# Fitting a nanobody to the strands of YqfC

How does a binder engage a site that mixes greasy side chains with polar backbone groups? Burying the first is favorable, while burying the second costs hydrogen bonds to water. This problem arises on the strands and loops of sporulation protein YqfC from unclassified Candidatus Arthromitus.

Target sequence: MGKFIDDIKDVMVNKLDIPREIVKNSYKVIIDGDEFITIENHKGILKFQSDEIILRVDGGNFIIKGSKFVIVYISGKTIKLMGNIRGVNYDQL

Starting nanobody: EVQLVESGGGLVQPGGSLRLSCTTSTSLSDFRVNGWYRQAPGKQRELVASINENGGAFYADSMKGRFTISRDNARNTVFLEMNNLTTEDTAVYYCNAGRLRGREPLDEYWGQGTQVTVSS

Computed backbone of the complex, before any changes:
């Protein structure tokens, strides 16, 4: 289970032909049932409508479709929202 | 341009009550969400309560039944009423707000914090 440190070492030991700056800086999406969704490490909220939310994330846009979306909280690069989630999609740039 | 100012903190005995205020420099209608957070020494900042633009309130599980978030649009103020306080409620309390205007990204604003100390 101590794989996190090994993953960091793998990224930091990129003296090979892989990109030196492959740093795991990924966003995290947590969906609790069909009602709550939390996005960590987003890069901004581009659209927030009651039926569609668009977030900038590393490498593209994360889109949430549904109804009755409201913000539960925001804190730094984290947002939690509530609503009826119909679908999620990732559009790579 | 947007300023949030907390007040109402202080020293209180266990079982006591306090009301925190967060006064904003702009109309509350500019915000999609307002929140109260706290940070005790050596701990991470945690959500206490939030209130959305429709008046819906959300509470961390440990705060339910003891704390009430509300707002007064005429005074541009968001309140946190805290009852039955214990020493575990000792922390700096921060308010924040999220604003989304037109096509602009969501902007996040924080107050400077107000100390709440519960001491027997």
């Amino acid at each position: 289970m101590g794989k996190f440190i090994d993953d960091i070492k793998d990224v930091m030991v990129n003296k090979l032909d892989i990109p030196r700056e492959i740093v795991k800086n990924s966003y995290k999406v947590i969906i609790d049932g069909d009602e709550f969704i939390t996005i960590e490490n987003h890069k901004g909220i581009l659209k927030f409508q009651s039926d569609e939310i668009i977030l900038r994330v590393d490498g593209g846009n994360f889109i949430i479709k549904g109804s009755k979306f409201v913000i539960v909280y925001i804190s730094g690069k984290t947002i939690k929202l509530m609503g009826n989630i119909r679908g999620v999609n990732y559009d790579q740039l | 341009e947007v300023q949030l100012v907390e007040s109402g903190g202080g020293l209180v005995q266990p079982g006591g009550s306090l009301r925190l205020s967060c006064t904003t420099s702009t109309s509350l209608s500019d915000f999609r969400v307002n929140g109260w957070y706290r940070q005790a020494p050596g701990k991470q900042r945690e959500l206490v309560a939030s209130i959305n633009e429709n008046g819906g309130a959300f509470y961390a599980d440990s705060m339910k039944g003891r704390f009430t978030i509300s707002r007064d649009n005429a005074r541009n103020t968001v309140f946190l009423e805290m009852n039955n306080l214990t020493t575990e409620d000792t922390a700096v309390y921060y308010c924040n707000a999220g604003r989304l205007r037109g096509r602009e990204p969501l902007d996040e604003y924080w107050g400077q914090g107000t100390q709440v100390t519960v001491s027997s």

All structures and effects on binding here come from computation rather than experiment. Numbering is sequential along each chain, not by antibody convention. Each step edits the baseline, the best binder so far.

## Step 1: Ser50Gly/Pro105Glu

Problem: What does Ser50Gly/Pro105Glu do to the starting nanobody?

Solution: Predicted affinity decreases, so the baseline stays. In CDR2, Ser50 hydrogen-bonds to the backbone of target Val72, while Pro105 in CDR3 grazes target Ile45. The variant cannot be placed reliably, but losing the serine hydroxyl is a plausible cost.

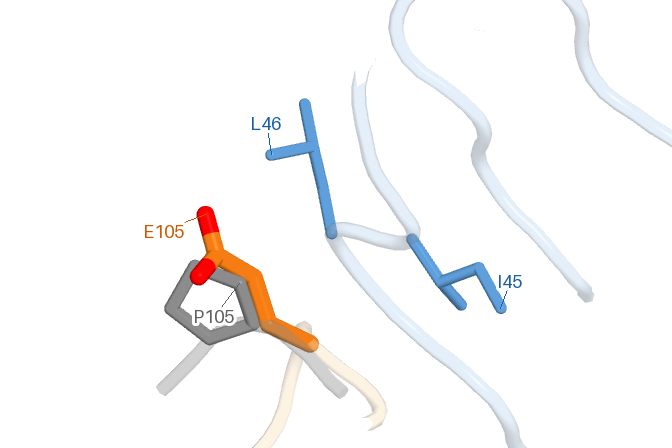
Pro105Glu overlaid on the earlier pose, with the old side chain gray, the new one orange, and target Ile45 and Leu46 blue. Each close-up shows one of several predicted models, with close polar atoms joined by dashes; the discussion ignores those that don't recur across predictions.

## Step 2: Ser50Gly/Phe58Leu/Gly98Asp

Problem: How does Ser50Gly/Phe58Leu/Gly98Asp fare?

Solution: It decreases predicted affinity and is dropped. Besides the hydroxyl, it removes the CDR2 ring that rests on target Val72 and Met82, and adds a CDR3 charge near target Ile74. The pose is uncertain, and any of these edits could contribute.

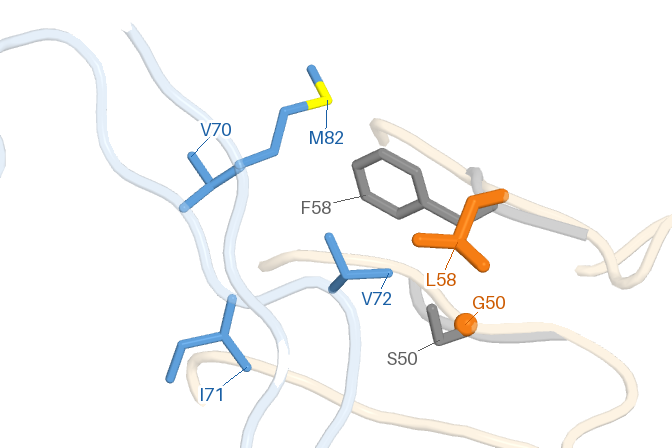
Phe58Leu and Ser50Gly on the earlier pose, with target Val72 and Met82.

## Step 3: Phe58Tyr

Problem: What follows from Phe58Tyr alone?

Solution: Predicted affinity decreases, and the baseline is unchanged. Tyrosine adds a hydroxyl to the ring lying against target Val72 and Met82. Without a dependable pose, the contacts do not explain the loss.

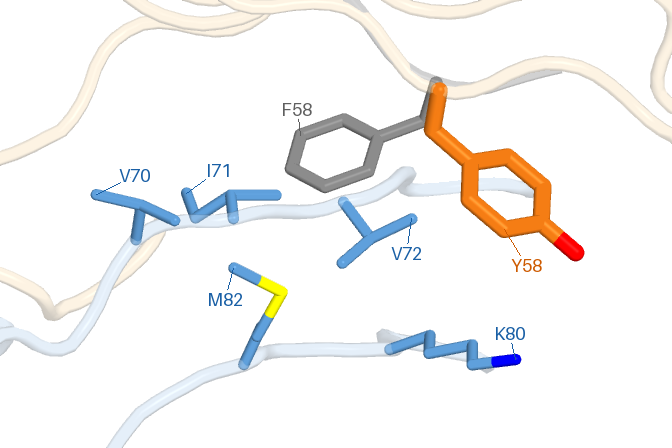
Phe58Tyr on the earlier pose, with target Val72, Lys80 and Met82.

## Step 4: Arg32Tyr/Phe58Leu

Problem: What happens with Arg32Tyr/Phe58Leu?

Solution: The pair decreases predicted affinity and is set aside. Arg32 in CDR1 lies against target Phe48 and hydrogen-bonds to its backbone. Replacing it and the ring at 58 may disturb separate contact patches, though no clear pose emerges.

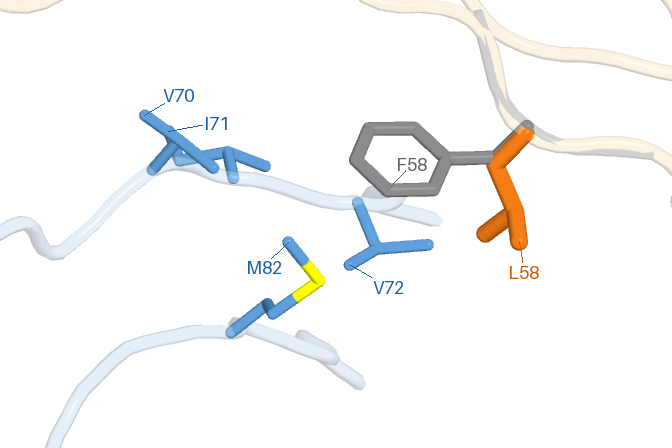
Phe58Leu on the earlier pose, with target Val72 and Met82.

## Step 5: Ser50Leu

Problem: How does the interface respond to Ser50Leu?

Solution: Predicted affinity decreases, so serine stays. The variant's placement is unresolved, but a leucine side chain cannot hydrogen-bond to the backbone of target Val72, and its bulk may crowd the strand.

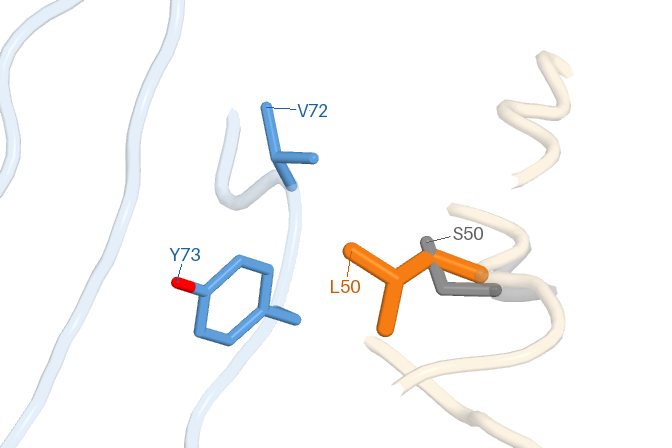
Ser50Leu on the earlier pose, with target Val72 and Tyr73.

## Step 6: Ala57Thr/Phe58Tyr/Glu104Gly

Problem: What comes of Ala57Thr/Phe58Tyr/Glu104Gly?

Solution: Predicted affinity increases, making this the baseline. Tyr58 sits against target Val72 and Tyr73 and hydrogen-bonds to target Lys80, while Thr57 has no lasting contact. In CDR3, Glu104 grazes target Ile45, whereas its glycine replacement skims target Leu46, Lys47 and Phe48.

Binder Arg103 and Leu106 gain contact with target Gln49 and Ile71 respectively, and binder Arg32 loses its hydrogen bond. Since Phe58Tyr alone is unfavorable, its companions evidently matter, perhaps because glycine lets CDR3 settle differently.

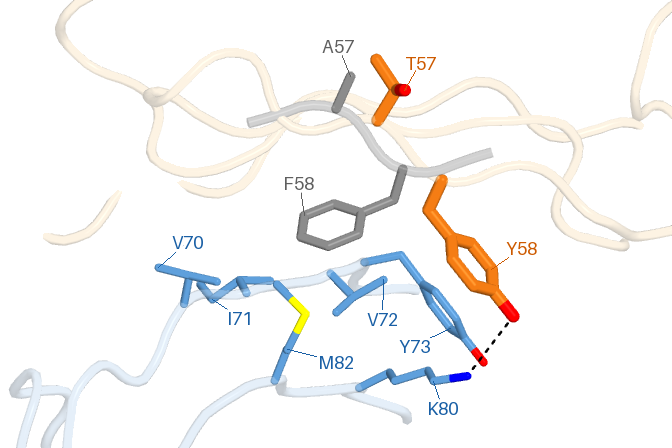
Phe58Tyr and Ala57Thr, with target Val72, Tyr73 and Lys80.

## Step 7: Ser50Phe/Gly104Asp

Problem: Where does Ser50Phe/Gly104Asp lead?

Solution: Predicted affinity decreases sharply, and neither edit is kept. A large ring replaces the hydroxyl bonded to target Val72, and aspartate may restrict the loop beside target Leu46 to Phe48. The complex is poorly defined, and either edit could be responsible.

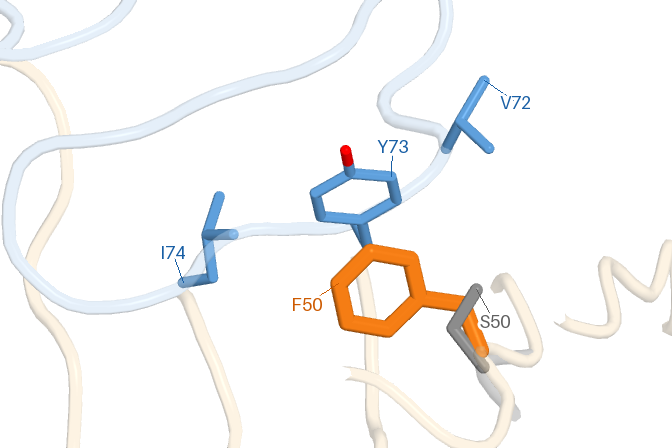
Ser50Phe on the earlier pose, with target Val72, Tyr73 and Ile74.

## Step 8: Val33Phe

Problem: What is the effect of Val33Phe?

Solution: A large decrease in predicted affinity leaves valine in place. This CDR1 residue nestles against target Ile71 and Ile74. Phenylalanine is also hydrophobic but yields no reliable pose, suggesting that the space is too tight for a ring.

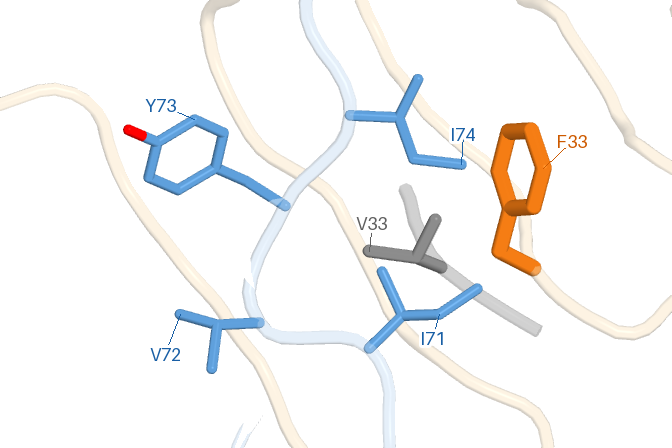
Val33Phe, with target Ile71 through Ile74.

## Step 9: Leu100Val

Problem: What does Leu100Val change?

Solution: It increases predicted affinity and joins the baseline. Both side chains touch target Phe48 from CDR3. Nearby, the backbone of binder Gly102 gains a hydrogen bond to target Gln49, and binder Pro105 settles on target Leu46. The shorter side chain may let the loop approach more closely.

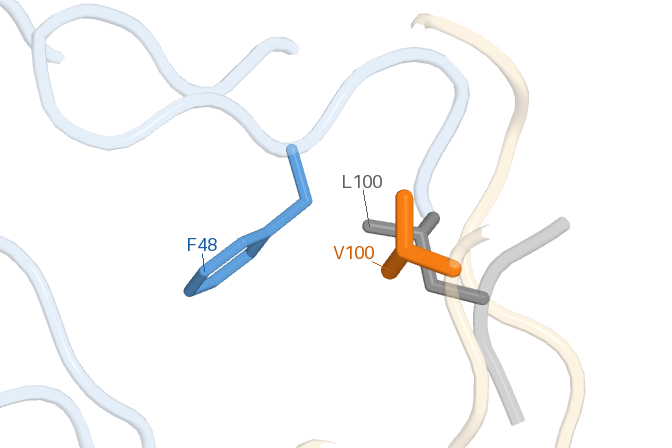
Leu100Val, with target Phe48.

## Step 10: Ser50Thr

Problem: How does Ser50Thr compare with the baseline?

Solution: Predicted affinity is about level, so serine remains. Threonine preserves the hydrogen bond to the backbone of target Val72 and adds contact with target Tyr73. Its hydroxyl probably explains why it is tolerated where leucine is not.

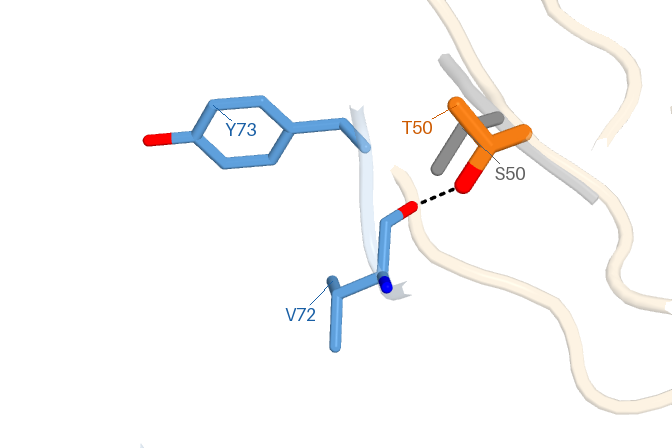
Ser50Thr, with target Val72 and Tyr73.

## Step 11: Arg103Asp

Problem: What does the charge reversal Arg103Asp do?

Solution: Predicted affinity increases, and the edit is carried forward. Either residue contacts target Gln49, but arginine sits near the positive target Lys47, so aspartate likely relieves repulsion. Binder Gly104 gains a backbone-to-backbone hydrogen bond with target Phe48, while binder Gly102 loses its bond to Gln49.

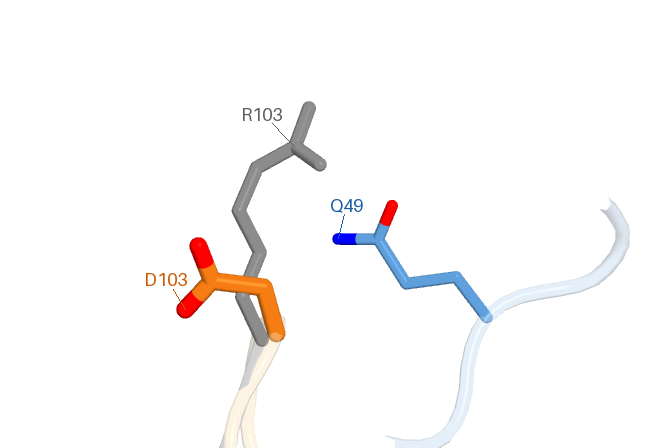
Arg103Asp, with target Gln49.

## Step 12: Ser50Leu/Gly104Asn

Problem: What results from Ser50Leu/Gly104Asn?

Solution: Predicted affinity decreases steeply, and the baseline holds. Leucine again removes the hydroxyl that bonds to target Val72, and asparagine may disfavor the loop shape that pairs Gly104 with target Phe48. There is no trustworthy pose to confirm this.

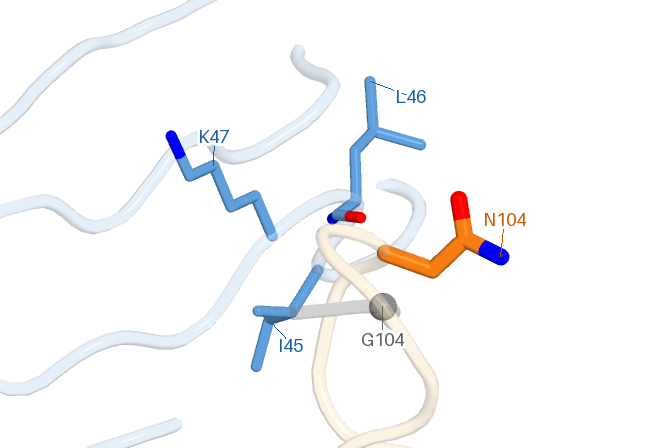
Gly104Asn on the earlier pose, with target Ile45, Leu46 and Lys47.

## Step 13: Arg32Ile/Pro105Glu

Problem: How does Arg32Ile/Pro105Glu turn out?

Solution: An increase in predicted affinity makes it the baseline. Arg32 by now only brushes target Phe48 and Ile71, whereas isoleucine packs against both, a reasonable match for this nonpolar patch. Position 105 trades packing on target Leu46 for slight contact with target Lys43 and Gly44.

The pose also shifts. Binder Leu47 meets target Val72, binder Asn52 meets target Val70, and binder Ser50 gains a hydrogen bond to the backbone of target Ile71. Binder Tyr37 releases target Ile74 and Ser75, and binder Tyr58 leaves target Tyr73. Neither edit can be credited alone.

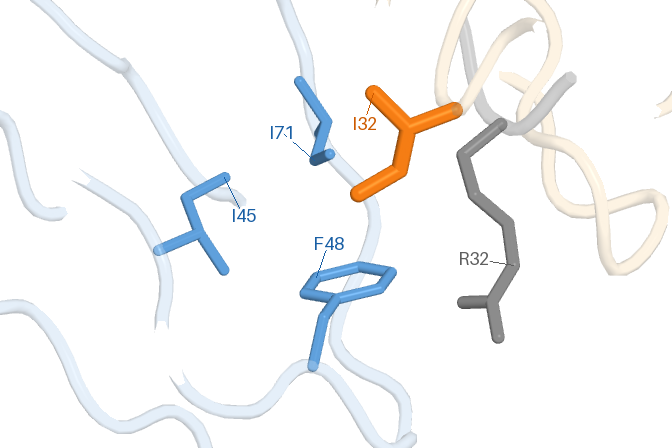
Arg32Ile, with target Ile45, Phe48 and Ile71.

## Step 14: Ser50Arg/Gly56Ala/Tyr58Asn

Problem: What happens when CDR2 receives Ser50Arg/Gly56Ala/Tyr58Asn?

Solution: Predicted affinity decreases greatly, and the edits are discarded. In the baseline, Ser50 bonds to the target backbone at Ile71 and Val72, Gly56 skims target Val70, and Tyr58 covers target Phe36, Val72 and Met82. Losing both serine bonding and aromatic packing may be why no convincing pose appears.

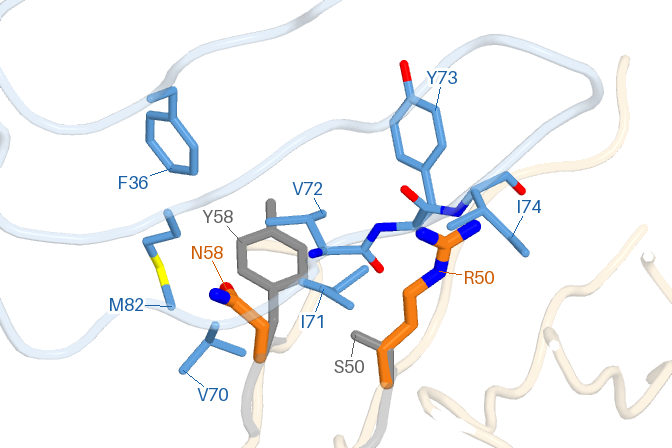
Tyr58Asn and Ser50Arg on the earlier pose, with target Phe36, Ile71, Val72 and Met82.

## Step 15: Asn52Gly

Problem: What follows from Asn52Gly?

Solution: Predicted affinity decreases, so asparagine is retained. From CDR2 it lies against target Val70 and Ile71 and hydrogen-bonds to the latter's backbone. Glycine makes no persistent contact, which suggests that the side chain helps hold this strand.

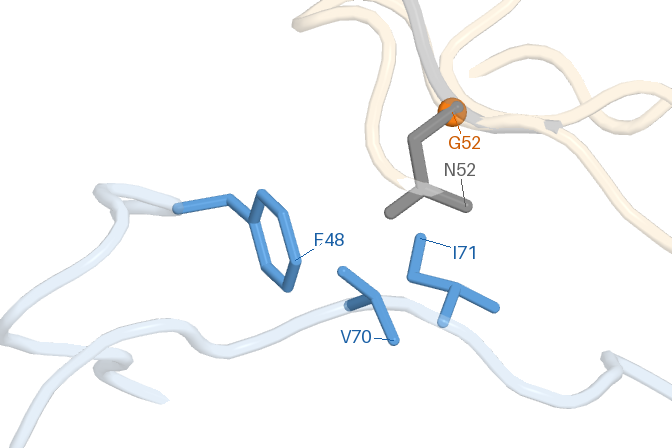
Asn52Gly, with target Phe48, Val70 and Ile71.

## Step 16: Ser50Thr/Glu53Ser

Problem: How does Ser50Thr/Glu53Ser fare?

Solution: Predicted affinity is essentially unchanged, and the baseline stands. Threonine keeps the bonds to the target backbone at Ile71 and Val72. Ser53 brushes target Phe48, where glutamate has no steady contact, and binder Ile32 reaches target Ile45, without evident net benefit.

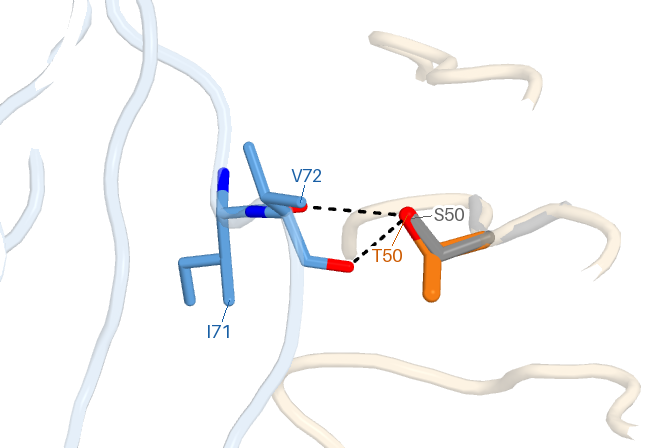
Ser50Thr with the old binder laid onto the new pose, beside target Ile71 and Val72.

## Step 17: Asn52Leu/Gly104Glu/Glu108Ser

Problem: What is the effect of Asn52Leu/Gly104Glu/Glu108Ser?

Solution: It strongly decreases predicted affinity and is not adopted. Each replaced residue hydrogen-bonds to the target backbone: Asn52 to Ile71, Gly104 now to Ile45, and Glu108 in CDR3 to Gly76. Disrupting these bonds is a likely cost, although the variant's pose is uncertain and the edits cannot be separated.

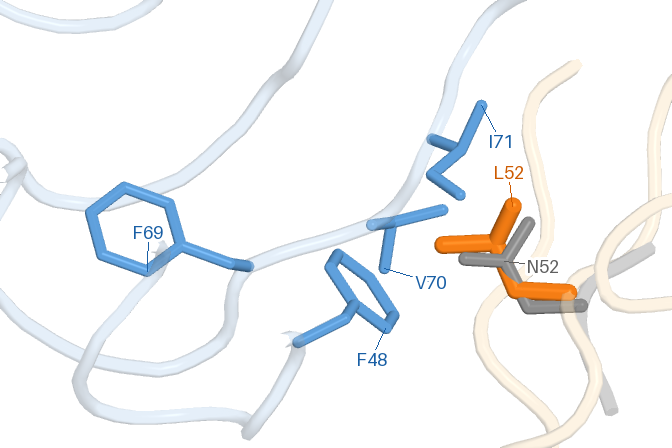
Asn52Leu on the earlier pose, with target Phe48, Val70 and Ile71.

## The resulting design

The best design comes from step 13 and carries Arg32Ile/Ala57Thr/Phe58Tyr/Leu100Val/Arg103Asp/Glu104Gly/Pro105Glu. Its predicted affinity is far above the starting nanobody's, and its interface is modelled with confidence.

Final sequence: EVQLVESGGGLVQPGGSLRLSCTTSTSLSDFIVNGWYRQAPGKQRELVASINENGGTYYADSMKGRFTISRDNARNTVFLEMNNLTTEDTAVYYCNAGRVRGDGELDEYWGQGTQVTVSS

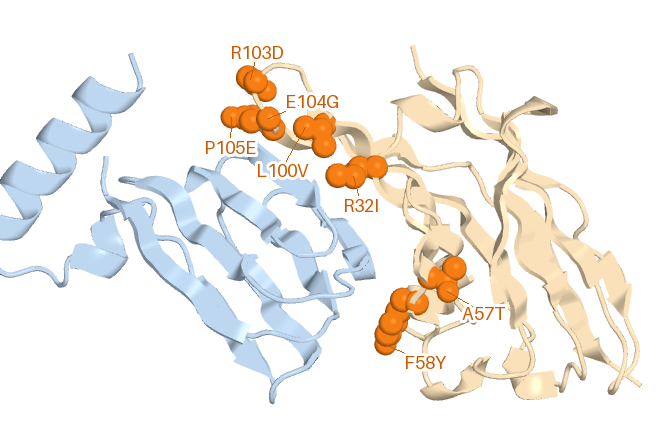
The final complex, with the target pale blue, the binder pale orange, and side chains that differ from the start as orange spheres.

## What does this target want?

The predictions favor hydrogen bonds to the target's backbone, surrounded by closely fitting hydrophobic contacts. Binder position 50 suits a small hydroxyl side chain, serine or threonine, facing target Ile71 and Val72. Binder Asn52 extends that bonding, while Gly104 and Glu108 reach the backbone of the target's loops.

For packing, the favored binder places Ile32 and Val33 on the patch formed by target Phe48, Ile71 and Ile74, supported by binder Leu47 and Leu106. An aromatic ring at 58 covers target Phe36, Val72 and Met82, though tyrosine is favored only in combination with other edits. In CDR3, valine is preferred to leucine at 100, and aspartate to arginine at 103.

The predictions argue against bulky side chains at binder positions 33 and 50, removing the side chain at 52, and positive charge near target Lys47. Replacing binder Gly104 or the ring at 58 also looks unfavorable, though that evidence comes only from combined edits.